# Side-chain swaps in a nanobody against a Thermococcus PqqD family protein

Target: MEESLLFSPFYKPKIKPLHIISYSDYALCYDYSTGRIFTVNKMGELVLKYSNGSLTIKEIANYVKKDIDEEIDIEIITKDILEFIKHLSKLGLLQNDKEACE

Starting nanobody: EVQLVESGGGLVQPGGSLRLSCAASGRTFSIYDMGWFRQAPGKGRELVASISGSGRRTYYPDSVEGRFTISRDNAKRMVYLQMNSLRAEDTAVYYCAASMVGSRPDDYNYWGQGTQVTVSS

In silico complex, binder last:
Amino acid sequence: MEESLLFSPFYKPKIKPLHIISYSDYALCYDYSTGRIFTVNKMGELVLKYSNGSLTIKEIANYVKKDIDEEIDIEIITKDILEFIKHLSKLGLLQNDKEACE
Amino acid sequence: EVQLVESGGGLVQPGGSLRLSCAASGRTFSIYDMGWFRQAPGKGRELVASISGSGRRTYYPDSVEGRFTISRDNAKRMVYLQMNSLRAEDTAVYYCAASMVGSRPDDYNYWGQGTQVTVSS
Repeated sequence: MEESLLFSPFYKPKIKPLHIISYSDYALCYDYSTGRIFTVNKMGELVLKYSNGSLTIKEIANYVKKDIDEEIDIEIITKDILEFIKHLSKLGLLQNDKEACE
Repeated sequence: EVQLVESGGGLVQPGGSLRLSCAASGRTFSIYDMGWFRQAPGKGRELVASISGSGRRTYYPDSVEGRFTISRDNAKRMVYLQMNSLRAEDTAVYYCAASMVGSRPDDYNYWGQGTQVTVSS
């Protein structure tokens, strides 16, 4: 059920509350609910910060596109961000959405 | 989907050098940290080099530091591993891998098929 909602163009991911400490090329993240510590790279940090429940995956991908020098189709970046969000879901880092739980 | 294709493996004498290449296609390149891993017979995969998406930050374990150098060319969508002063214990299949979550080897989501490096006299 949750994975089928991740394919929806209307899905707006929201991460759980995390403590995020930014460095020059990566961010250190602490998940208060599990005590897990992990890192993400700068693009992963950007995606985490925009995963606030207000933006679709395509909208997040547009922000990522502005920050990279690569000439690449927005549809391809959107797939990259979707796959990252799926990974975050497997790590238990997404906040439950009532639509995601239906 | 990211496709990662390694090349440059082969047979080399101890003390010799090889340069591995990894060509990336099918996905955005500059958003990923890239890593080289190796797997020797009977052992698990181990990280031997990683490089941030920007190319500014690299990491090497003690076993290869000073001998191996990772680099990337984002315009060409390539990652390289220069391996110098090769030893018999460097014999392994070498894999290119990509991730945006970089705290552990298990966090790499995309992998190439591998290229064999054999160091033998």

Numbering runs sequentially along each chain, and residues belong to the nanobody unless marked as the target's. All structures and outcomes here are computed, not measured.

The starting design engages this PqqD family protein with all three binding loops. CDR1 hydrogen-bonds to target Asn41, Glu70 and Asp80, while CDR2 meets target Asp25 and Tyr26. CDR3 pairs its backbone with a target strand at Thr39 and Asn41 and rests against target Phe84 and His87 on a helix.

## Ser30Tyr

What does a bulky ring in CDR1 do?

Prediction: The design ranks far lower than the start. Ser30 hydrogen-bonds to target Glu70 through backbone and side chain. Tyrosine may be too long to do likewise, and no reliable binding pose emerges.

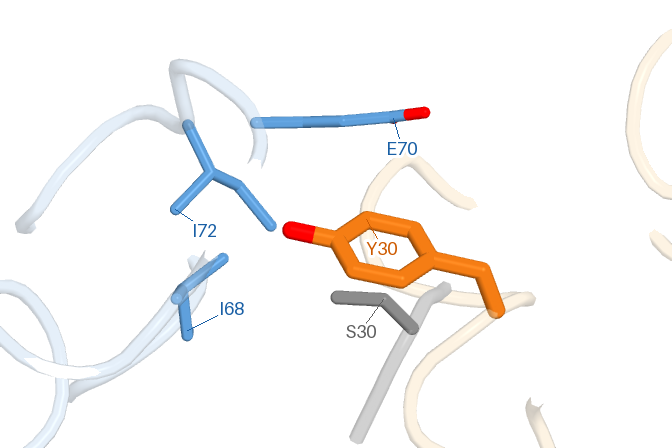
Ser30Tyr near target Ile68, Glu70 and Ile72, with the old side chain gray, the new one orange and target residues blue. Throughout, dashed lines are the polar contacts of just the one model drawn; some don't hold up in repeat predictions, and the text doesn't count them.

## Phe29Tyr + Tyr32Phe

What if CDR1's hydroxyl changes rings?

Prediction: A much weaker binder is expected, its placement uncertain. Phe29 contacts target Glu70 through its backbone, while Tyr32 hydrogen-bonds to target Asp80. Losing Tyr32's hydroxyl is a plausible cause, though neither swap is isolated.

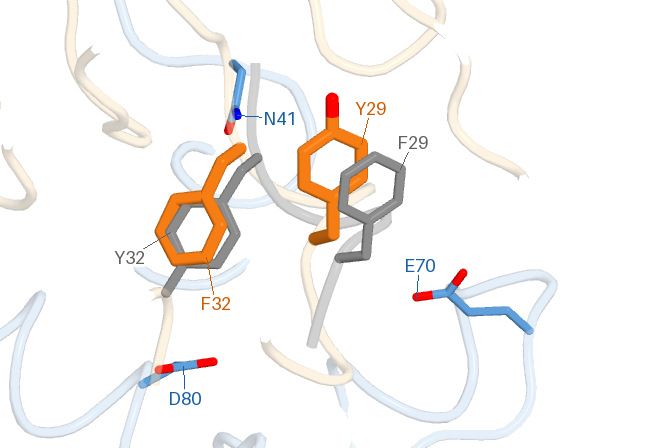
Phe29Tyr + Tyr32Phe with target Asn41, Glu70 and Asp80.

## Tyr32Trp + Arg57Tyr

How do new aromatics in CDR1 and CDR2 fare?

Prediction: The pair is predicted to be very harmful. It removes both the hydroxyl facing target Asp80 and the positive charge beside target Asp25. Either could matter, and no dependable pose remains to inspect.

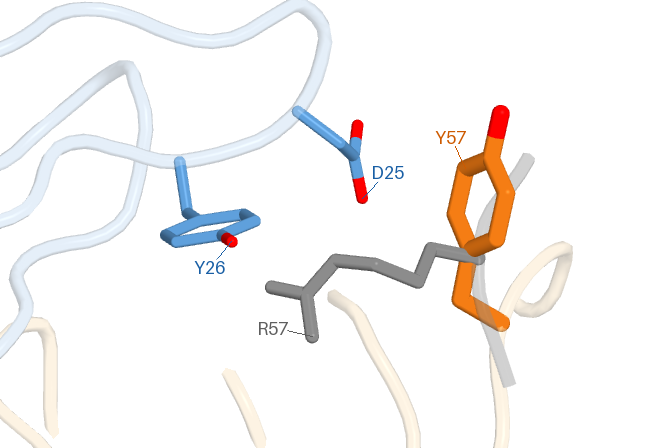
Arg57Tyr beside target Asp25 and Tyr26.

## Asp33Glu

What follows from lengthening this CDR1 acid?

Prediction: It ranks far lower, without a convincing pose. Asp33 sits against target Asn41 and hydrogen-bonds to it. Glutamate keeps the charge, so its extra reach is the likely problem.

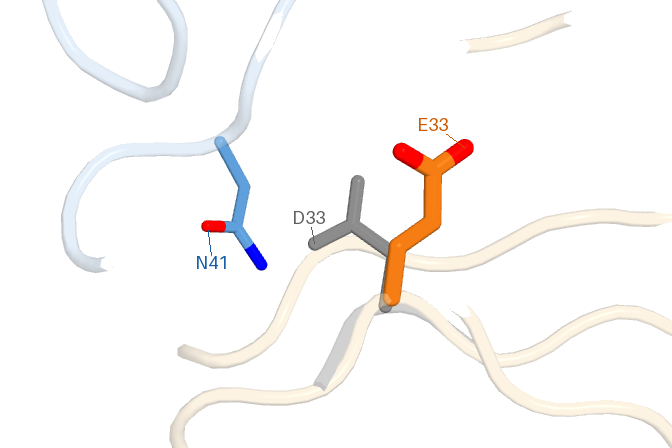
Asp33Glu, laid onto the earlier design's pose, beside target Asn41.

## Asp33Arg

And reversing the charge?

Prediction: This too is expected to be a much weaker binder, with no settled placement. Both longer side chains fare badly despite opposite charges, suggesting limited room beside target Asn41.

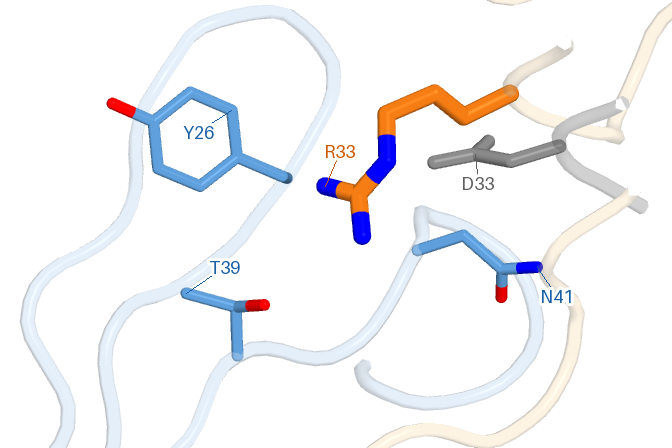
Asp33Arg with target Tyr26, Thr39 and Asn41.

## Thr28Asn + Ile31Gly

How does CDR1 respond to losing hydrocarbon?

Prediction: The design ranks lower. Asn28 keeps a hydrogen bond to target Asp80 but loses threonine's backbone bond to it. Gly31 retains the backbone bond to target Asn41 but gives up isoleucine's contact with target Met43 and Asp80. Either loss could contribute.

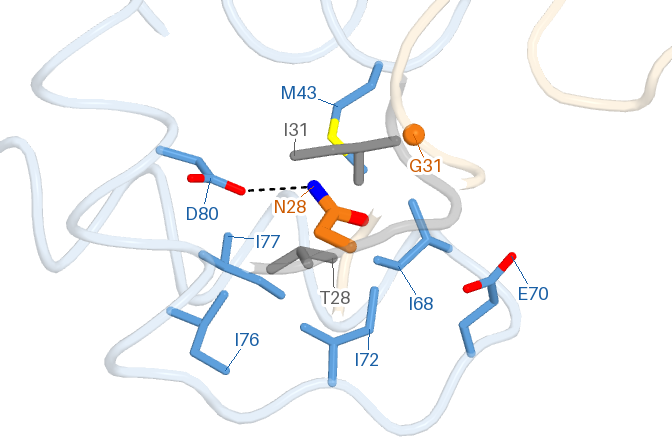
Thr28Asn + Ile31Gly amid target Met43, Ile68, Glu70, Ile72, Ile76 and Asp80.

## Val101Ile

What does one more carbon in CDR3 do?

Prediction: The swap is predicted to be helpful and becomes the running best. Valine touches target Phe84 and His87, whereas isoleucine nestles among target Phe38, Val40, Phe84 and Leu91. It probably fills this hydrophobic pocket between strand and helix more fully.

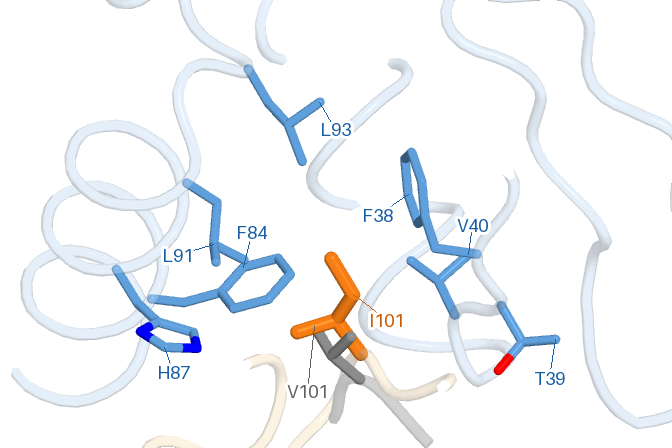
Val101Ile among target Phe38, Val40, Phe84, His87 and Leu91.

## Thr28Ile

What about a similar hydrophobic side chain in CDR1?

Prediction: It ranks far below the running best. Ile28 touches target Ile72, but both of threonine's hydrogen bonds to target Asp80 vanish, as does Ser30's backbone bond to target Glu70. Position 28 appears to need a polar group.

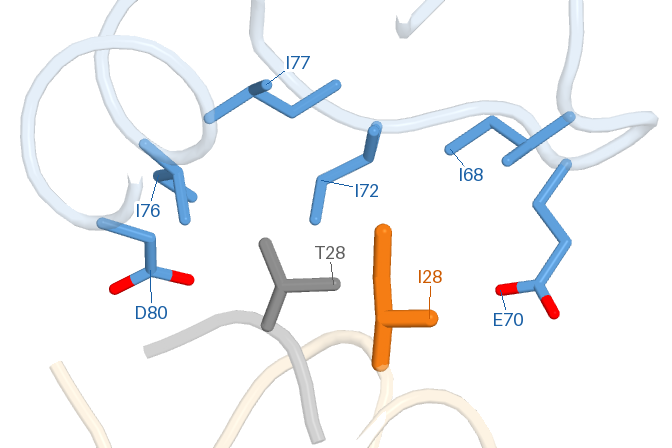
Thr28Ile near target Ile68, Ile72 and Asp80.

## Asn109Leu

What if a CDR3 amide becomes hydrocarbon?

Prediction: A stronger binder is expected, and Leu109 joins Ile101 in the running best. Both old and new side chains lie against target His87. Leucine may cover the ring more favorably, but the contacts do not clearly explain the gain.

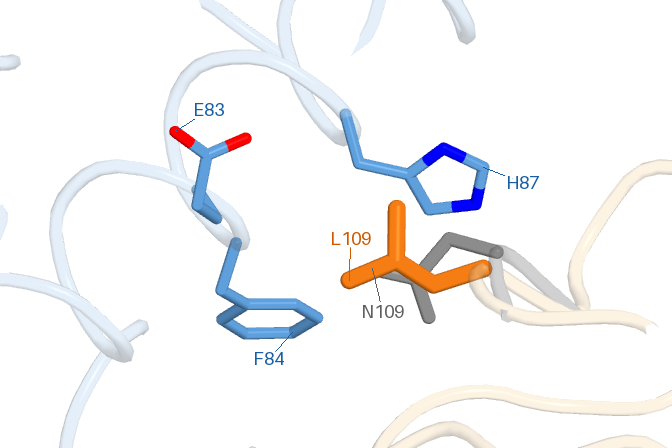
Asn109Leu beside target Glu83, Phe84 and His87.

## Asp33Asn

What does neutralizing position 33 do?

Prediction: The swap is predicted to be harmful. Asparagine matches aspartate's size and keeps the hydrogen bond to target Asn41. Other CDR1 contacts rearrange, with gains and losses that leave the drop unexplained.

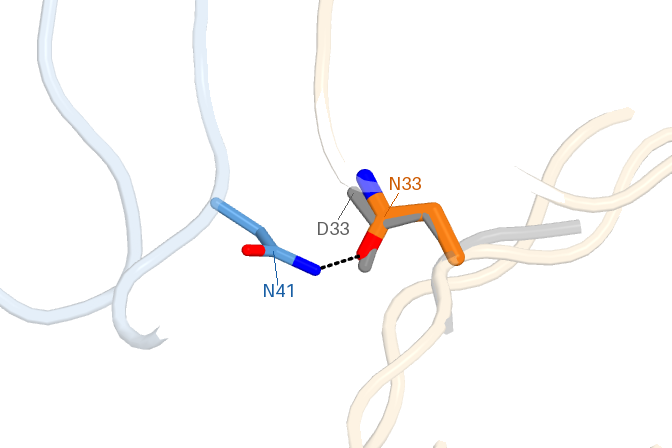
Asp33Asn beside target Asn41.

## Ile101Val + Ser103Gly

How does a trimmed CDR3 fare?

Prediction: It ranks lower. Val101 no longer reaches target Leu91, and Gly103 loses serine's contact with target Phe38 and its hydrogen bond to the backbone of target Thr39. This fits the earlier preference for isoleucine, though both swaps may contribute.

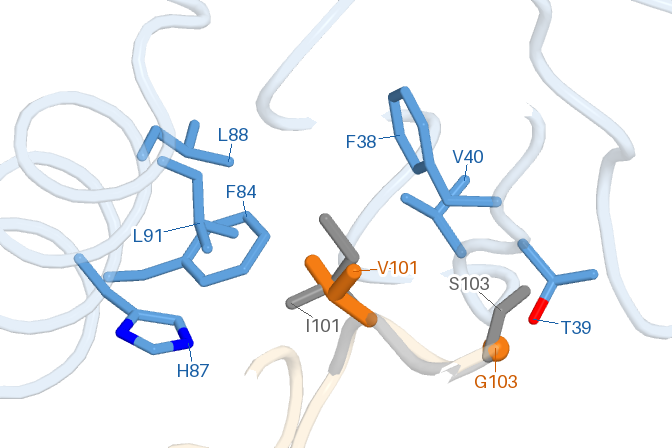
Ile101Val + Ser103Gly with target Phe38, Thr39, Val40, Phe84 and Leu91.

## Asp33Leu + Leu109Asn

What if leucine enters CDR1 and leaves CDR3?

Prediction: The design is expected to be a much weaker binder. Leu33 cannot form the side-chain hydrogen bond and only grazes target Asn41. Asn109 still meets target His87 but undoes an earlier gain, so the cost may be shared.

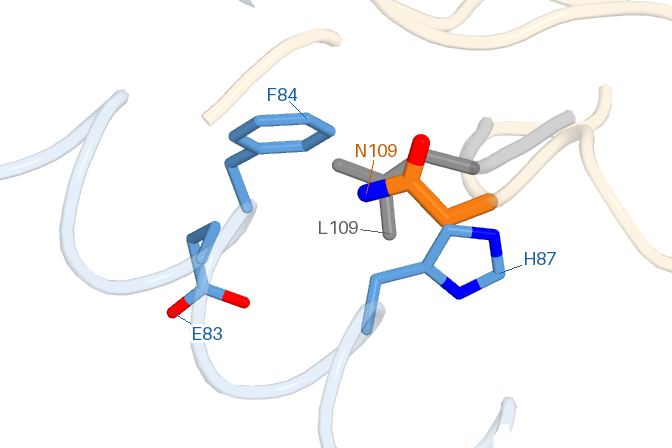
Leu109Asn beside target Glu83, Phe84 and His87.

## Gly102Glu + Leu109Arg

What do two new charges in CDR3 do?

Prediction: The ranking falls steeply, and the pose becomes unreliable. Gly102 pairs its backbone with target Thr39, where a side chain may not fit. Arginine also replaces the favored leucine at target His87, so the cause is unresolved.

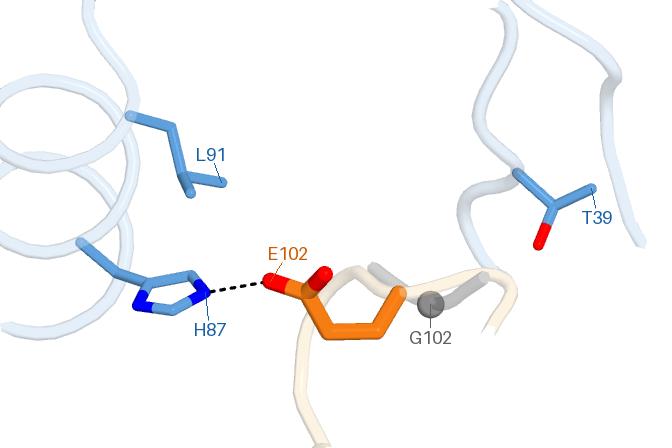
Gly102Glu with target Thr39, His87 and Leu91.

## Arg57Met + Ile101Phe

How do methionine in CDR2 and phenylalanine in CDR3 fare?

Prediction: Together they are predicted to be very harmful. Phe101 additionally reaches target His87 and Leu88, but the pose shifts, perhaps because the ring overfills the pocket. Met57 also forfeits arginine's salt bridge to target Asp25.

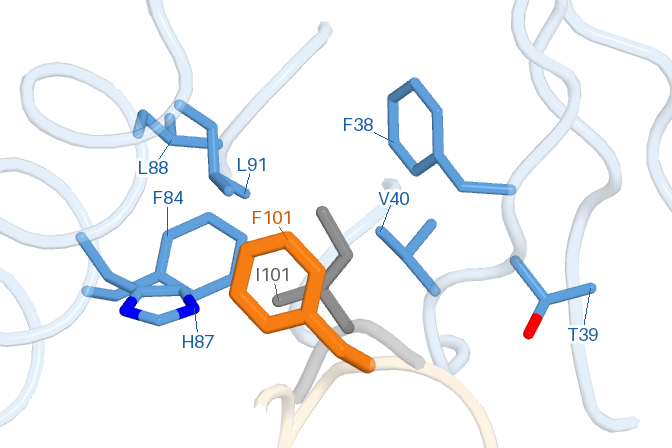
Ile101Phe among target Phe38, Val40, Phe84, His87, Leu88 and Leu91.

## Asp33Asn + Gly53Ser

What happens when Asn33 comes with a CDR2 serine?

Prediction: The design ranks higher, and both swaps enter the running best. Asn33 keeps the hydrogen bond to target Asn41, which Ser53 just brushes, whereas glycine had no lasting contact. Since Asp33Asn alone ranks lower, serine appears to make the difference, possibly only alongside asparagine. It may steady the loop, but the contacts leave this open.

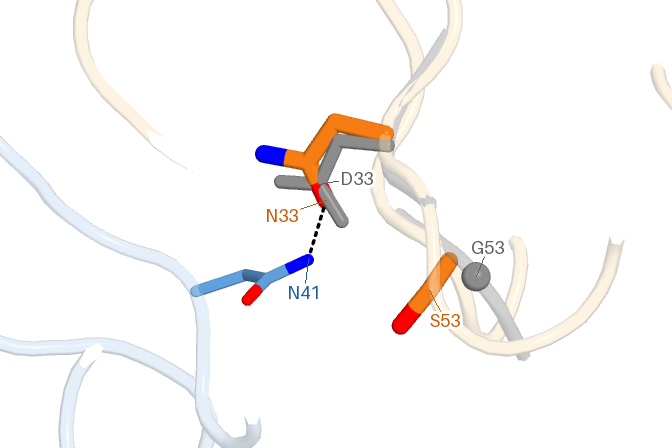
Asp33Asn + Gly53Ser beside target Asn41.

## Asp106Trp

What does exchanging a CDR3 acid for a large ring do?

Prediction: A much weaker binder is expected. The backbone hydrogen bond from position 106 to target His87 survives, so it offers no explanation. Lost negative charge near target Arg36, or added bulk, might be responsible.

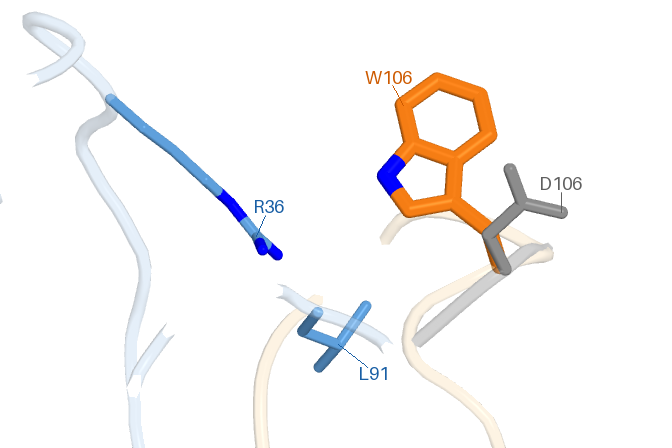
Asp106Trp with target Arg36 and Leu91.

## The overall best design

The best design carries Asp33Asn + Gly53Ser + Val101Ile + Asn109Leu. It ranks far higher than the start, with a confidently predicted interface.

Final nanobody: EVQLVESGGGLVQPGGSLRLSCAASGRTFSIYNMGWFRQAPGKGRELVASISSSGRRTYYPDSVEGRFTISRDNAKRMVYLQMNSLRAEDTAVYYCAASMIGSRPDDYLYWGQGTQVTVSS

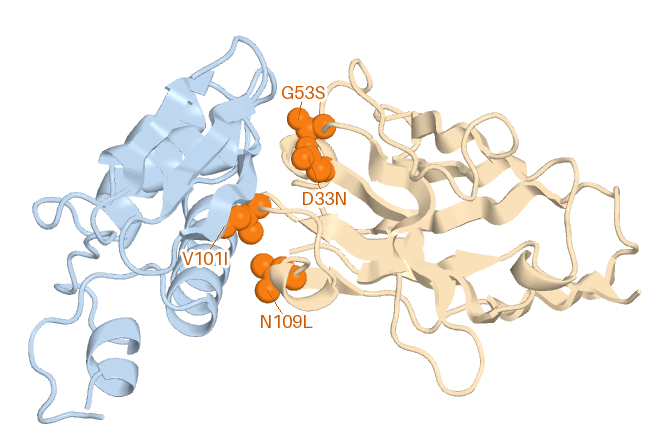
The whole final complex, target pale blue and nanobody pale orange, with side chains that differ from the start as orange spheres.

## What this target wants

The predictions favor a hydrophobic CDR3 anchor: isoleucine at 101 in the pocket formed by target Phe38, Val40, Phe84 and Leu91, and leucine at 109 against target His87. Met100 and Gly102 maintain backbone pairing with the target strand throughout the retained designs.

In CDR1, they favor hydrogen-bonding side chains at 28 and 32 for target Asp80, a small Ser30, and Ile31 against target Met43. Position 33 suits a short polar residue facing target Asn41: aspartate, or asparagine accompanied by Ser53.

They disfavor longer side chains at 33, isoleucine at 28, tyrosine at 30 and tryptophan at 106. Phenylalanine at 101, glutamate at 102 and replacing Arg57 also look risky, although that evidence, like the case for Ile31 and Tyr32, comes only from paired swaps.